# Fitting an antibody to a helical patch on CutA

A surface that mixes acidic, amide and aliphatic side chains poses an awkward chemical problem. Covering its greasy parts is generally rewarding, but any polar group buried along the way loses its water and needs a new hydrogen-bond partner. An antibody Fv faced such a patch, mostly helical, on the divalent-cation tolerance protein CutA from Acidobacteriota.

Target sequence: MTEACVIFTTCGSEETALTIAAALVDQGVAACVNILPGLKSYYYYMGGTHLDEEVMLMIKSTKDRFEDVSQVITELHTYEVPEILMFPVEAASPAFLDWVRQSIAKPEYP

Starting antibody: VH: QVQLQESGPGLVKPSQTLSLTCSFSGFSSSTKVVGEGWIRQPSGKGLEWLAHITSFGRLYYNPSLKSRLTISKDTSKNQVSLKITSVTAADTAVYFCARESNYLKAEDSWGQGTLVTVSS VL: DIQMTQSTSSLSASVGDRVTITCRASQSIIFFLNWYQQKPGKAVKLLIYWTKNLESGVPSRFSGSGSGTDYTLTISSLQQEDFATYFCQQMLIHPYTFGQGTKLEIK

In silico complex, binder last:
Amino acid sequence: MTEACVIFTTCGSEETALTIAAALVDQGVAACVNILPGLKSYYYYMGGTHLDEEVMLMIKSTKDRFEDVSQVITELHTYEVPEILMFPVEAASPAFLDWVRQSIAKPEYP
Amino acid sequence: QVQLQESGPGLVKPSQTLSLTCSFSGFSSSTKVVGEGWIRQPSGKGLEWLAHITSFGRLYYNPSLKSRLTISKDTSKNQVSLKITSVTAADTAVYFCARESNYLKAEDSWGQGTLVTVSS
Amino acid sequence: DIQMTQSTSSLSASVGDRVTITCRASQSIIFFLNWYQQKPGKAVKLLIYWTKNLESGVPSRFSGSGSGTDYTLTISSLQQEDFATYFCQQMLIHPYTFGQGTKLEIK
């Protein structure tokens, strides 16, 4: 297991997805966010099945930043209870891991 | 509510380092600060974004002044500081500090500004 | 750098007029656009963030719109206290540049 993770969340619009992605990267809690439009979400809710179009965010970070990532997503998300799923990265190329680590390193200050 | 107050030297000689401090007051346990930054305005001109520090610790500088700028934060004093090295007359401006209270990327509170004049 | 252009540096209008102030970005900023109000002797005030969201305490006569490169601030019925300089700012790519400002003068 590496220190890296991928975090997924889904949004109802590209506008929300872009806002969350920009905040995560700008705050330095994610190295990269992929925005995947055209998601078809088929699910059961309140006694019936539904089909919605959504946008998925694939967030590259490290496991120790999950709480920070979740804090930003929760504040900006339009859903009352957004899905926020973390998947640990079993293996990744060393250069990619170095880039992720450097991209989200916390500066030292009091 | 939260108030921001800039403090600076007023007059600085060319080639010296300009040091500015922004103090925050009126905090409560519910007060949220997700970023602080500096903006300046030369007389009769527009606003120029200088530097920003986020609550998660990321630093950002205007590339046109990057080698001359240092932003820092002292959480024990509730202060954010800016230093500009090797100043010239072009650095004469009103300097504002500002802060973000949420992740929506907007400076929702500003200080009243402090004038810094670079002159012999 | 993304250049922000407010093509009108000064605008005169009467109390009660509908006023629009425009802002153009040198490339698409995809709604990452804020509006600020500056009055002499007062702290700069955030009016609108994220193109169209009204900051708390800002009168509802202020509204924002736009997309891509072209953005507007609208004051639906101008009041005497609205005499000020208005700045747009993009927040997509550092440095977070401002427009040159539009000074609104009341006739």

All structures here were modelled, and every effect on binding came from a computed interface score rather than an experiment. Numbering is sequential along each chain, not by an antibody scheme. Antibody residues are marked heavy-chain or light-chain, and all others belong to CutA. Each variant was built from and compared with the baseline, the best design at that point.

## 1. Heavy-chain Y103N and light-chain F32Y

Heavy-chain Tyr103, in CDR-H3, lay against the target's Gln27, Val72, Glu75 and Leu76 and hydrogen-bonded to Gln71. Light-chain Phe32, in CDR-L1, touched Ala22. The variant was far inferior by the score. It had no reliable binding pose, perhaps because asparagine could not cover the ring's footprint, though either mutation could have been responsible.

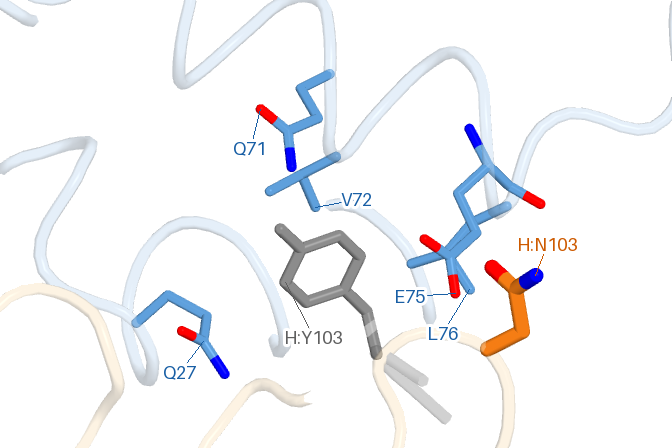
Heavy-chain Y103N laid onto the baseline pose near Gln27, Val72 and Glu75, with the old side chain gray, the new one orange and target residues blue. Only one of the repeated predictions is pictured each time, with dashes for its possible hydrogen bonds; the description keeps to bonds found in a majority of the models.

## 2. Heavy-chain R58W and light-chain F31H

In CDR-H2, heavy-chain Arg58 hydrogen-bonded to the backbone of Ser103, while light-chain Phe31 had no lasting contact. The pair was predicted to weaken binding greatly. No dependable complex emerged, so a poor fit for the rigid tryptophan remained only a guess.

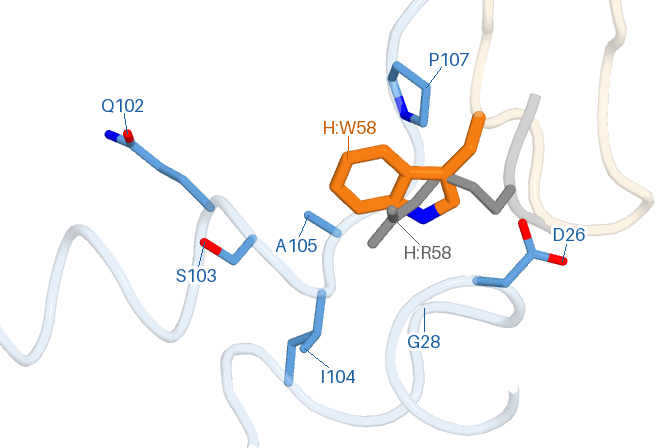
Heavy-chain R58W beside the target's Asp26, Gly28 and Ser103.

## 3. Heavy-chain T54N and Y103Q

Two amides replaced heavy-chain Thr54, which rested on Gln27, and heavy-chain Tyr103, which bridged Gln27 and the helix bearing Val72. A much weaker binder was expected. The antibody could not be placed with confidence, possibly because both mutations gave up nonpolar surface.

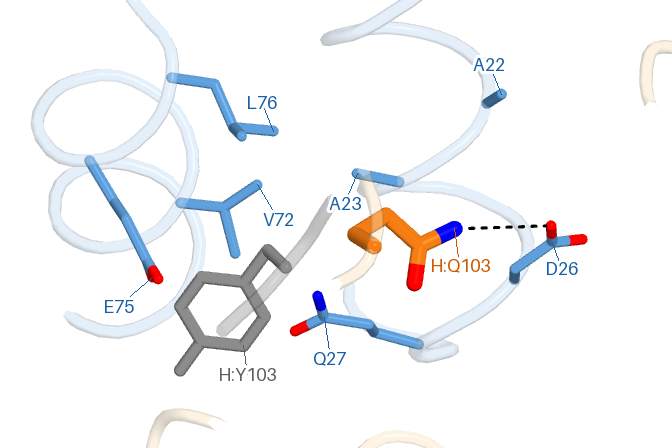
Heavy-chain Y103Q with the target's Gln27, Val72, Glu75 and Leu76.

## 4. Heavy-chain F56Y and R58I

Heavy-chain Phe56, in CDR-H2, sat among Gln27, Val29, Asp68 and Val72, and heavy-chain Arg58 reached the Ser103 backbone. Changing both was computed to be highly unfavorable, leaving the pose uncertain. The added hydroxyl may have lacked room, and an isoleucine side chain cannot donate a hydrogen bond.

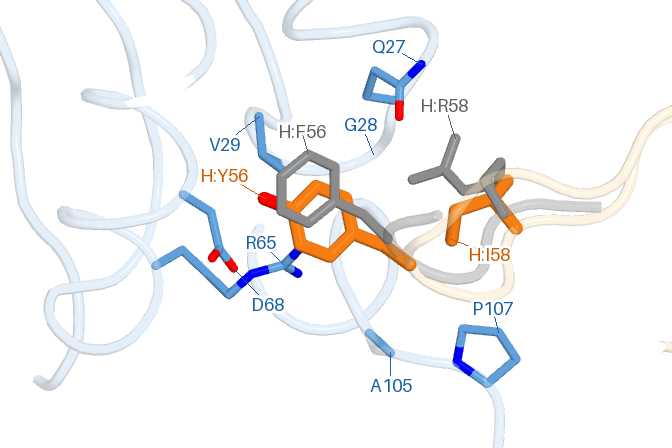
Heavy-chain F56Y and R58I laid onto the baseline pose near Gln27, Val29 and Asp68.

## 5. Heavy-chain F56T and Y103D

The rings of heavy-chain Phe56 and Tyr103 both covered Gln27 and Val72. Swapping them for small polar residues was predicted to be severely damaging. No trustworthy pose remained, plausibly because packing was lost and the aspartate brought negative charge toward Glu75.

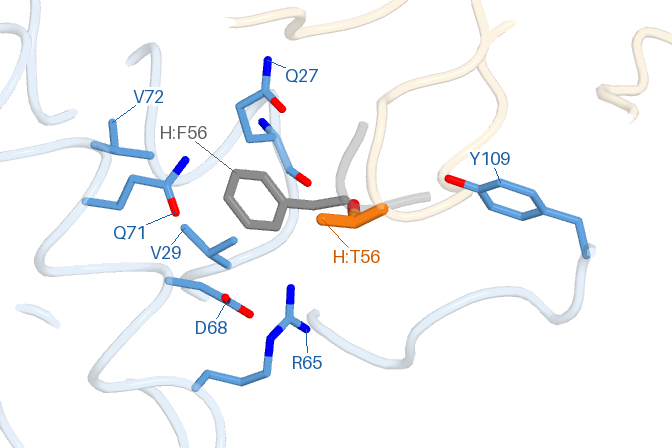
Heavy-chain F56T laid onto the baseline pose near Gln27, Val29 and Val72.

## 6. Heavy-chain Y103K and K105M

Within CDR-H3, heavy-chain Tyr103 spanned Gln27, Val72, Glu75 and Leu76, while heavy-chain Lys105 leaned on Asp26. This variant was superior by the score and became the baseline.

The pose shifted. Heavy-chain Lys103 only grazed Thr19, Glu75 and Leu76, and heavy-chain Met105 took over Ala22 from light-chain Phe32. Heavy-chain Val33 gained contact with Gln27 and Val72, and heavy-chain Lys32 traded its Glu75 salt bridge for a backbone hydrogen bond. CDR-H1 apparently inherited part of the tyrosine's job, which may explain why the ring was dispensable here.

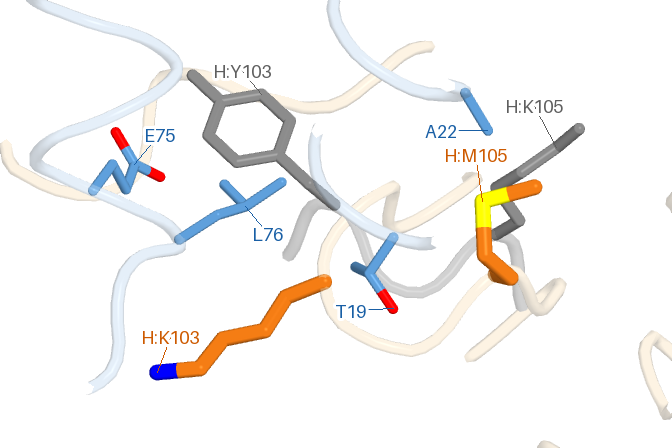
Heavy-chain Y103K and K105M near Thr19, Ala22, Glu75 and Leu76, with the old antibody laid onto the new pose.

## 7. Heavy-chain H52S and F56L

Heavy-chain His52 brushed Asp26, and heavy-chain Phe56 now contacted Gln27, Val29, Asp68, Gln71 and Val72. The mutations were predicted to be tolerated, with no clear gain, so the baseline stayed. The serine lost touch with the target, while the leucine kept Gln27 and Asp68. New hydrogen bonds, from heavy-chain Thr31 to Glu75 and heavy-chain Ser55 to Gln27, may have offset the reduced packing.

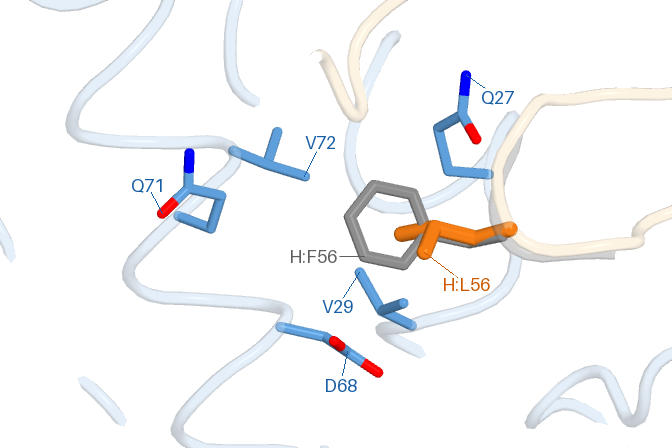
Heavy-chain F56L among the target's Gln27, Val29, Asp68 and Val72.

## 8. Heavy-chain V34T and F56R

Heavy-chain Val34 and Phe56 both hydrogen-bonded to Gln27 through their backbones, and the ring also lay on Val29 and Val72. Binding was predicted to weaken sharply. With no credible pose the cause was unclear, but arginine's charge may have been unwelcome beside those valines, despite nearby Asp68.

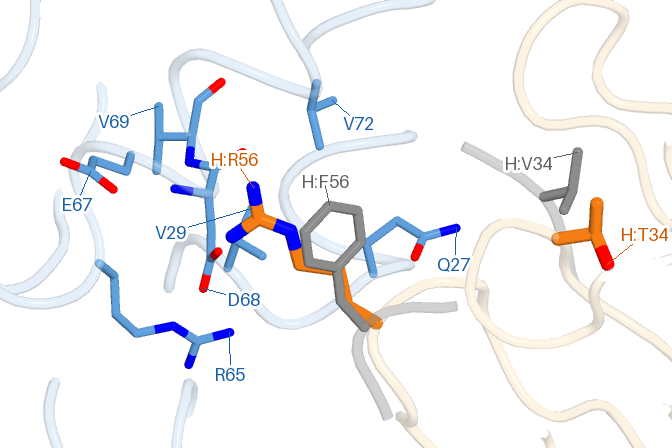
Heavy-chain V34T and F56R laid onto the baseline pose near Gln27, Val29, Asp68 and Val72.

## 9. Heavy-chain V33T and R58N

Heavy-chain Val33 nestled against Gln27, Val72, Glu75 and Leu76, while heavy-chain Arg58 touched Gly28 and bonded to the Ser103 backbone. The result was expected to be a stronger binder, and both mutations were carried forward.

Threonine, shaped much like valine, kept all that packing except Gln27 and added a hydrogen bond to Glu75. The asparagine touched Gln27 and bonded to the Asp26 backbone. Asp26 also gained heavy-chain His52 as a partner while losing light-chain His94. Better polar pairing probably helped, though neither mutation was tested alone.

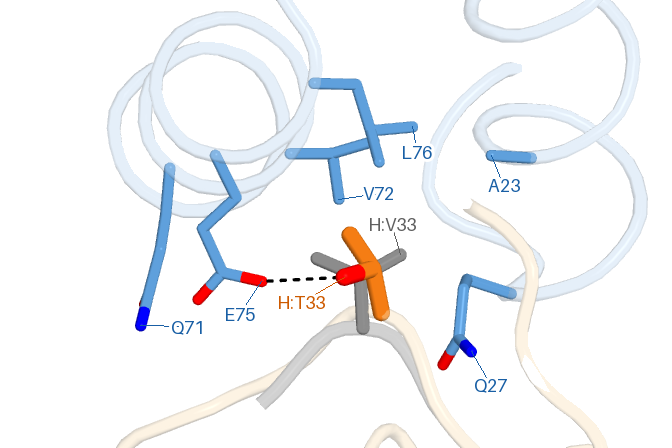
Heavy-chain V33T facing the target's Gln27, Val72, Glu75 and Leu76.

## 10. Heavy-chain Y60R and N102T

Heavy-chain Tyr60 covered Asp26 and bonded to its backbone. Heavy-chain Asn102, in CDR-H3, sat on Ala23 and hydrogen-bonded to both Asp26 and Gln27. By the score, the variant was markedly inferior. The arginine bonded to the Val25 and Asp26 backbones, but the threonine retained only Ala23. Two backbone bonds to Gln27 also vanished, suggesting a disrupted polar network.

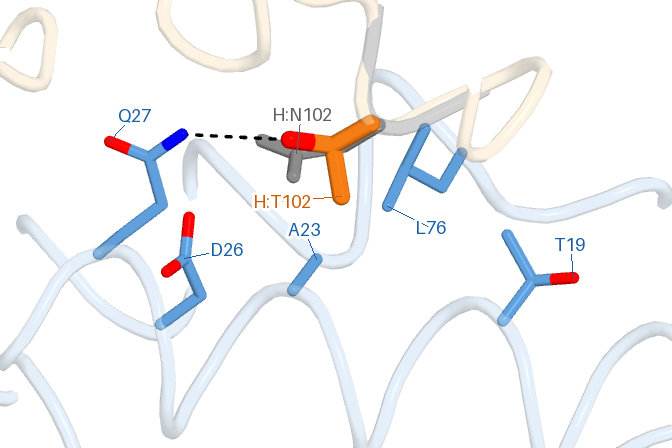
Heavy-chain N102T beside the target's Ala23, Asp26 and Gln27.

## 11. Heavy-chain N58G and N102L

Heavy-chain Asn58 held the Asp26 backbone, and heavy-chain Asn102 bonded to Asp26 and Gln27. Removing both amides was computed to be strongly unfavorable. The glycine made a backbone bond with Gln27, and the leucine lay against Ala23 and Gln27. Leucine resembles asparagine in shape, so it probably covered polar groups without satisfying them.

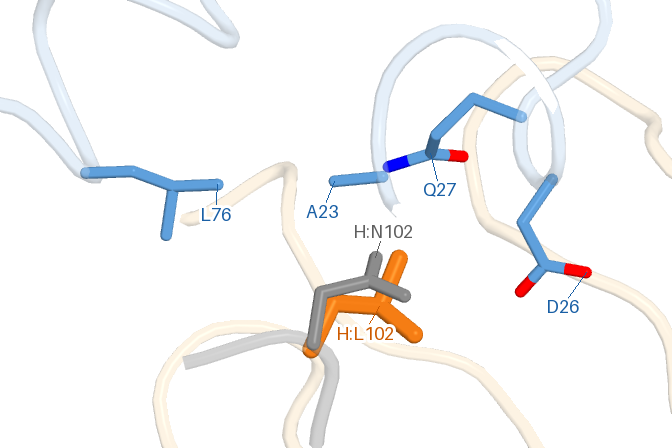
Heavy-chain N102L with the target's Ala23, Asp26, Gln27 and Leu76.

## 12. Heavy-chain S30K and E36V

In CDR-H1, heavy-chain Ser30 made a backbone hydrogen bond to Gln71, and heavy-chain Glu36 had no persistent target contact. These mutations were predicted to be advantageous and joined the baseline.

The lysine merely skimmed Gln71 and Glu75, and the valine stayed off the target, so direct contacts did not explain the gain. Elsewhere, light-chain Phe32 picked up Leu18, and light-chain Trp50 exchanged Leu18 for Thr19. A more positive antibody may simply have suited this acidic site.

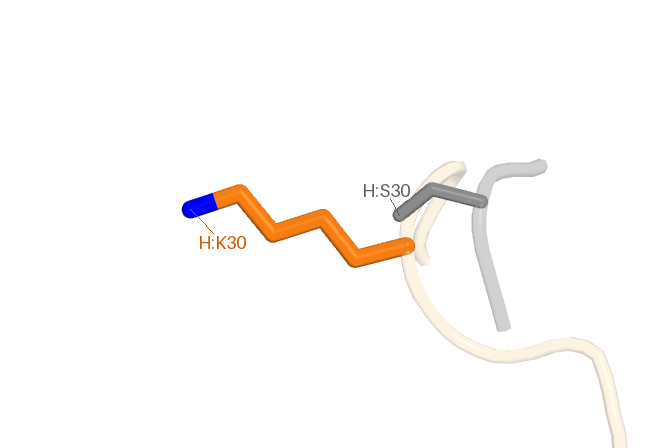
Heavy-chain S30K, with no target residue close enough to be drawn.

## 13. Heavy-chain T31I and light-chain Y96F

Heavy-chain Thr31 lightly touched Glu75, while light-chain Tyr96, in CDR-L3, hydrogen-bonded to Asp26. The variant was expected to bind far more weakly. Its pose was unresolved, but the missing tyrosine hydroxyl was a reasonable suspect.

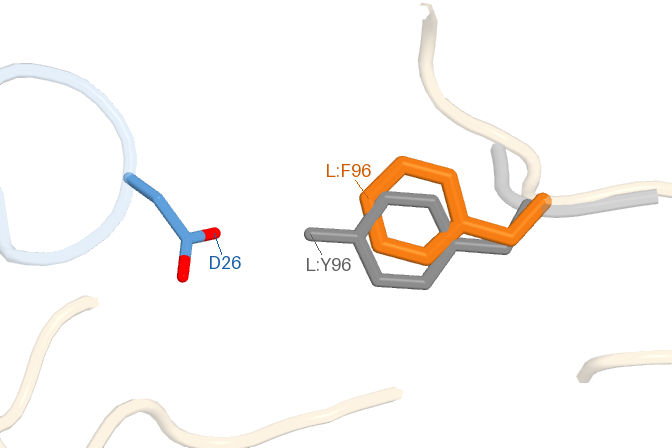
Light-chain Y96F laid onto the baseline pose beside the target's Asp26.

## 14. Light-chain F32Q and Y96A

Light-chain Phe32 rested on Leu18, and light-chain Tyr96 partnered Asp26. Replacing both rings was predicted to be very damaging. The glutamine scarcely reached Ala22, and the alanine made no stable contact. Asp26 also lost its bond to heavy-chain His52 and ended up near heavy-chain Glu100, a likely source of repulsion.

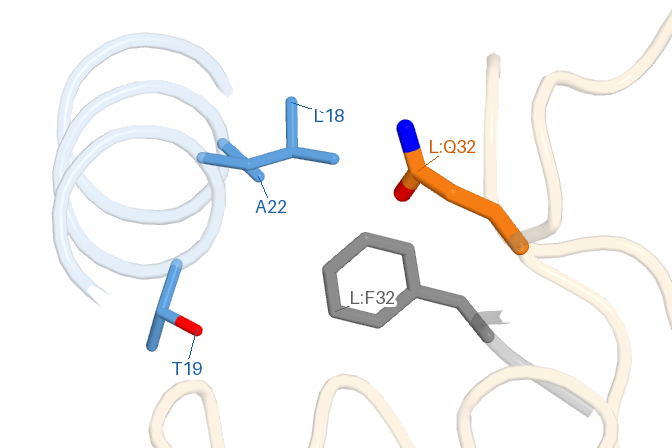
Light-chain F32Q near the target's Leu18, Thr19 and Ala22.

## 15. Heavy-chain T33M and light-chain F31R

Heavy-chain Thr33 bonded to Glu75 through both backbone and side chain, while light-chain Phe31 now lay against Glu15 and Leu18. The score rated this pair far inferior. The methionine preserved the packing but neither bond, and the arginine found no steady partner. Heavy-chain Lys32 regained its Glu75 salt bridge, apparently too little to offset these losses and further broken backbone bonds to Gln27 and Glu75.

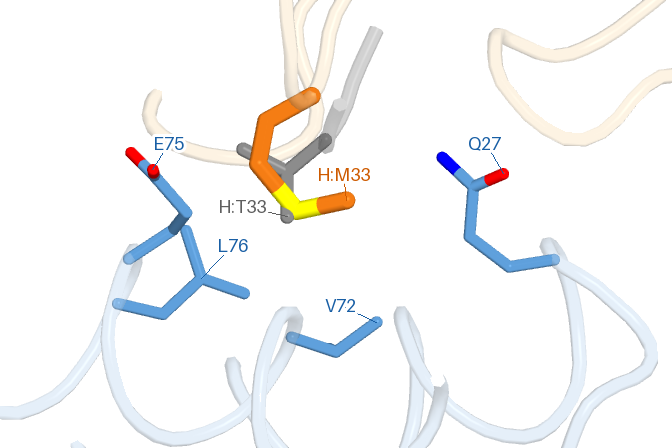
Heavy-chain T33M against the target's Val72, Glu75 and Leu76.

## 16. Heavy-chain H52K and light-chain W50S

Heavy-chain His52 hydrogen-bonded to Asp26, and light-chain Trp50, in CDR-L2, covered Glu15 and Thr19. The change was computed to be roughly neutral and was not kept. The lysine formed a salt bridge with Asp26, while the serine hardly met Glu15. The new ion pair may have balanced the lost packing and the loss of light-chain Tyr96's bond to Asp26.

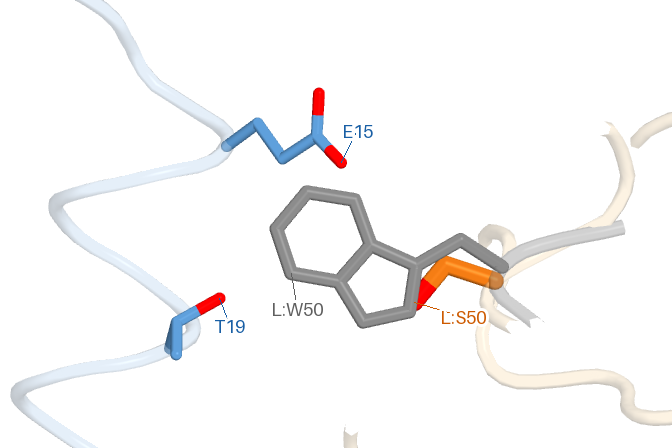
Light-chain W50S beside the target's Glu15 and Thr19.

## 17. Heavy-chain T31I and N102Q

Heavy-chain Thr31 sat at the fringe of Glu75, and heavy-chain Asn102 linked Asp26 and Gln27. Together, the mutations were predicted to weaken binding substantially. The isoleucine still grazed Glu75 and the glutamine kept both bonds, yet heavy-chain Val34 lost its bond to Gln27 and light-chain Tyr96 its bond to Asp26. The longer amide may have displaced its neighbors, although heavy-chain T31I, shared with variant 13, could also have been at fault.

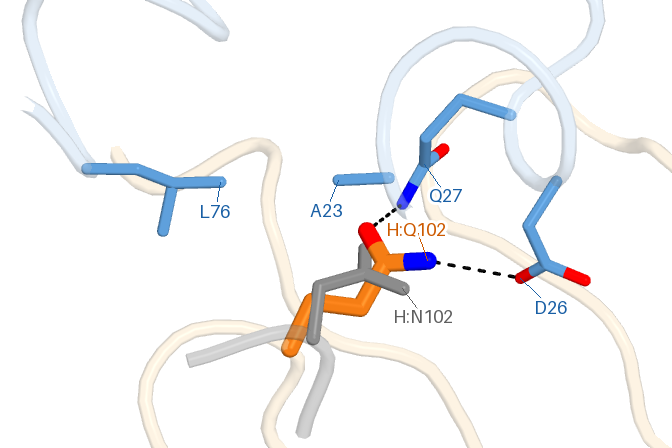
Heavy-chain N102Q near the target's Ala23, Asp26 and Gln27.

## 18. Heavy-chain N58R and N102M

Heavy-chain Asn58 contacted Gln27, Gly28 and the Asp26 backbone, while heavy-chain Asn102 bonded to Asp26 and Gln27. This variant was expected to be a much weaker binder. The restored arginine returned to the Ser103 backbone, and the methionine touched Ala23 and Asp26 without hydrogen bonding. Asp26 and Gln27 were probably left short of partners again.

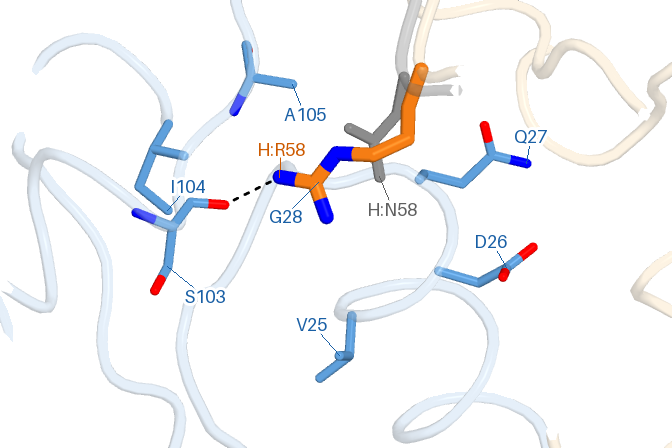
Heavy-chain N58R with the target's Asp26, Gly28, Ser103 and Ala105.

## What CutA wants from a binder

The best design was variant 12, far superior to the start by the score and with a confidently modelled interface. It carried heavy-chain S30K, V33T, E36V, R58N, Y103K and K105M, with the light chain unchanged.

Final antibody: VH: QVQLQESGPGLVKPSQTLSLTCSFSGFSSKTKTVGVGWIRQPSGKGLEWLAHITSFGNLYYNPSLKSRLTISKDTSKNQVSLKITSVTAADTAVYFCARESNKLMAEDSWGQGTLVTVSS VL: DIQMTQSTSSLSASVGDRVTITCRASQSIIFFLNWYQQKPGKAVKLLIYWTKNLESGVPSRFSGSGSGTDYTLTISSLQQEDFATYFCQQMLIHPYTFGQGTKLEIK

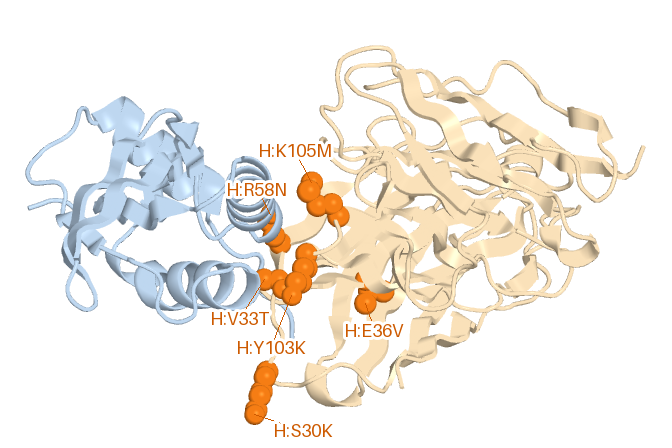
The final complex, with CutA pale blue, the antibody pale orange and side chains that differ from the start as orange spheres.

Because mutations came in pairs, preferences at single positions remained inferences. Above all, the predictions favored well-placed hydrogen-bond partners for Asp26 and Gln27. Heavy-chain Asn102 served both with its short amide, while heavy-chain His52 and light-chain His94 and Tyr96 surrounded Asp26, and heavy-chain Asn58 held its backbone. Gln27 was gripped by heavy-chain Thr54 and the CDR-H1 and CDR-H2 backbones. Its bond to heavy-chain Val34 disappeared in every much poorer variant that kept a pose.

Around that core, the predictions favored a small hydroxyl residue at heavy-chain 33 for Glu75, a hydrophobic one such as phenylalanine or leucine at heavy-chain 56, and lysine with methionine at heavy-chain 103 and 105. Light-chain Phe31 and Phe32 covered Leu18, and extra positive charge in CDR-H1 appeared helpful. The changes to avoid were replacing heavy-chain Asn102, putting polar groups at heavy-chain 56, and removing the hydroxyls of heavy-chain Thr33 or light-chain Tyr96.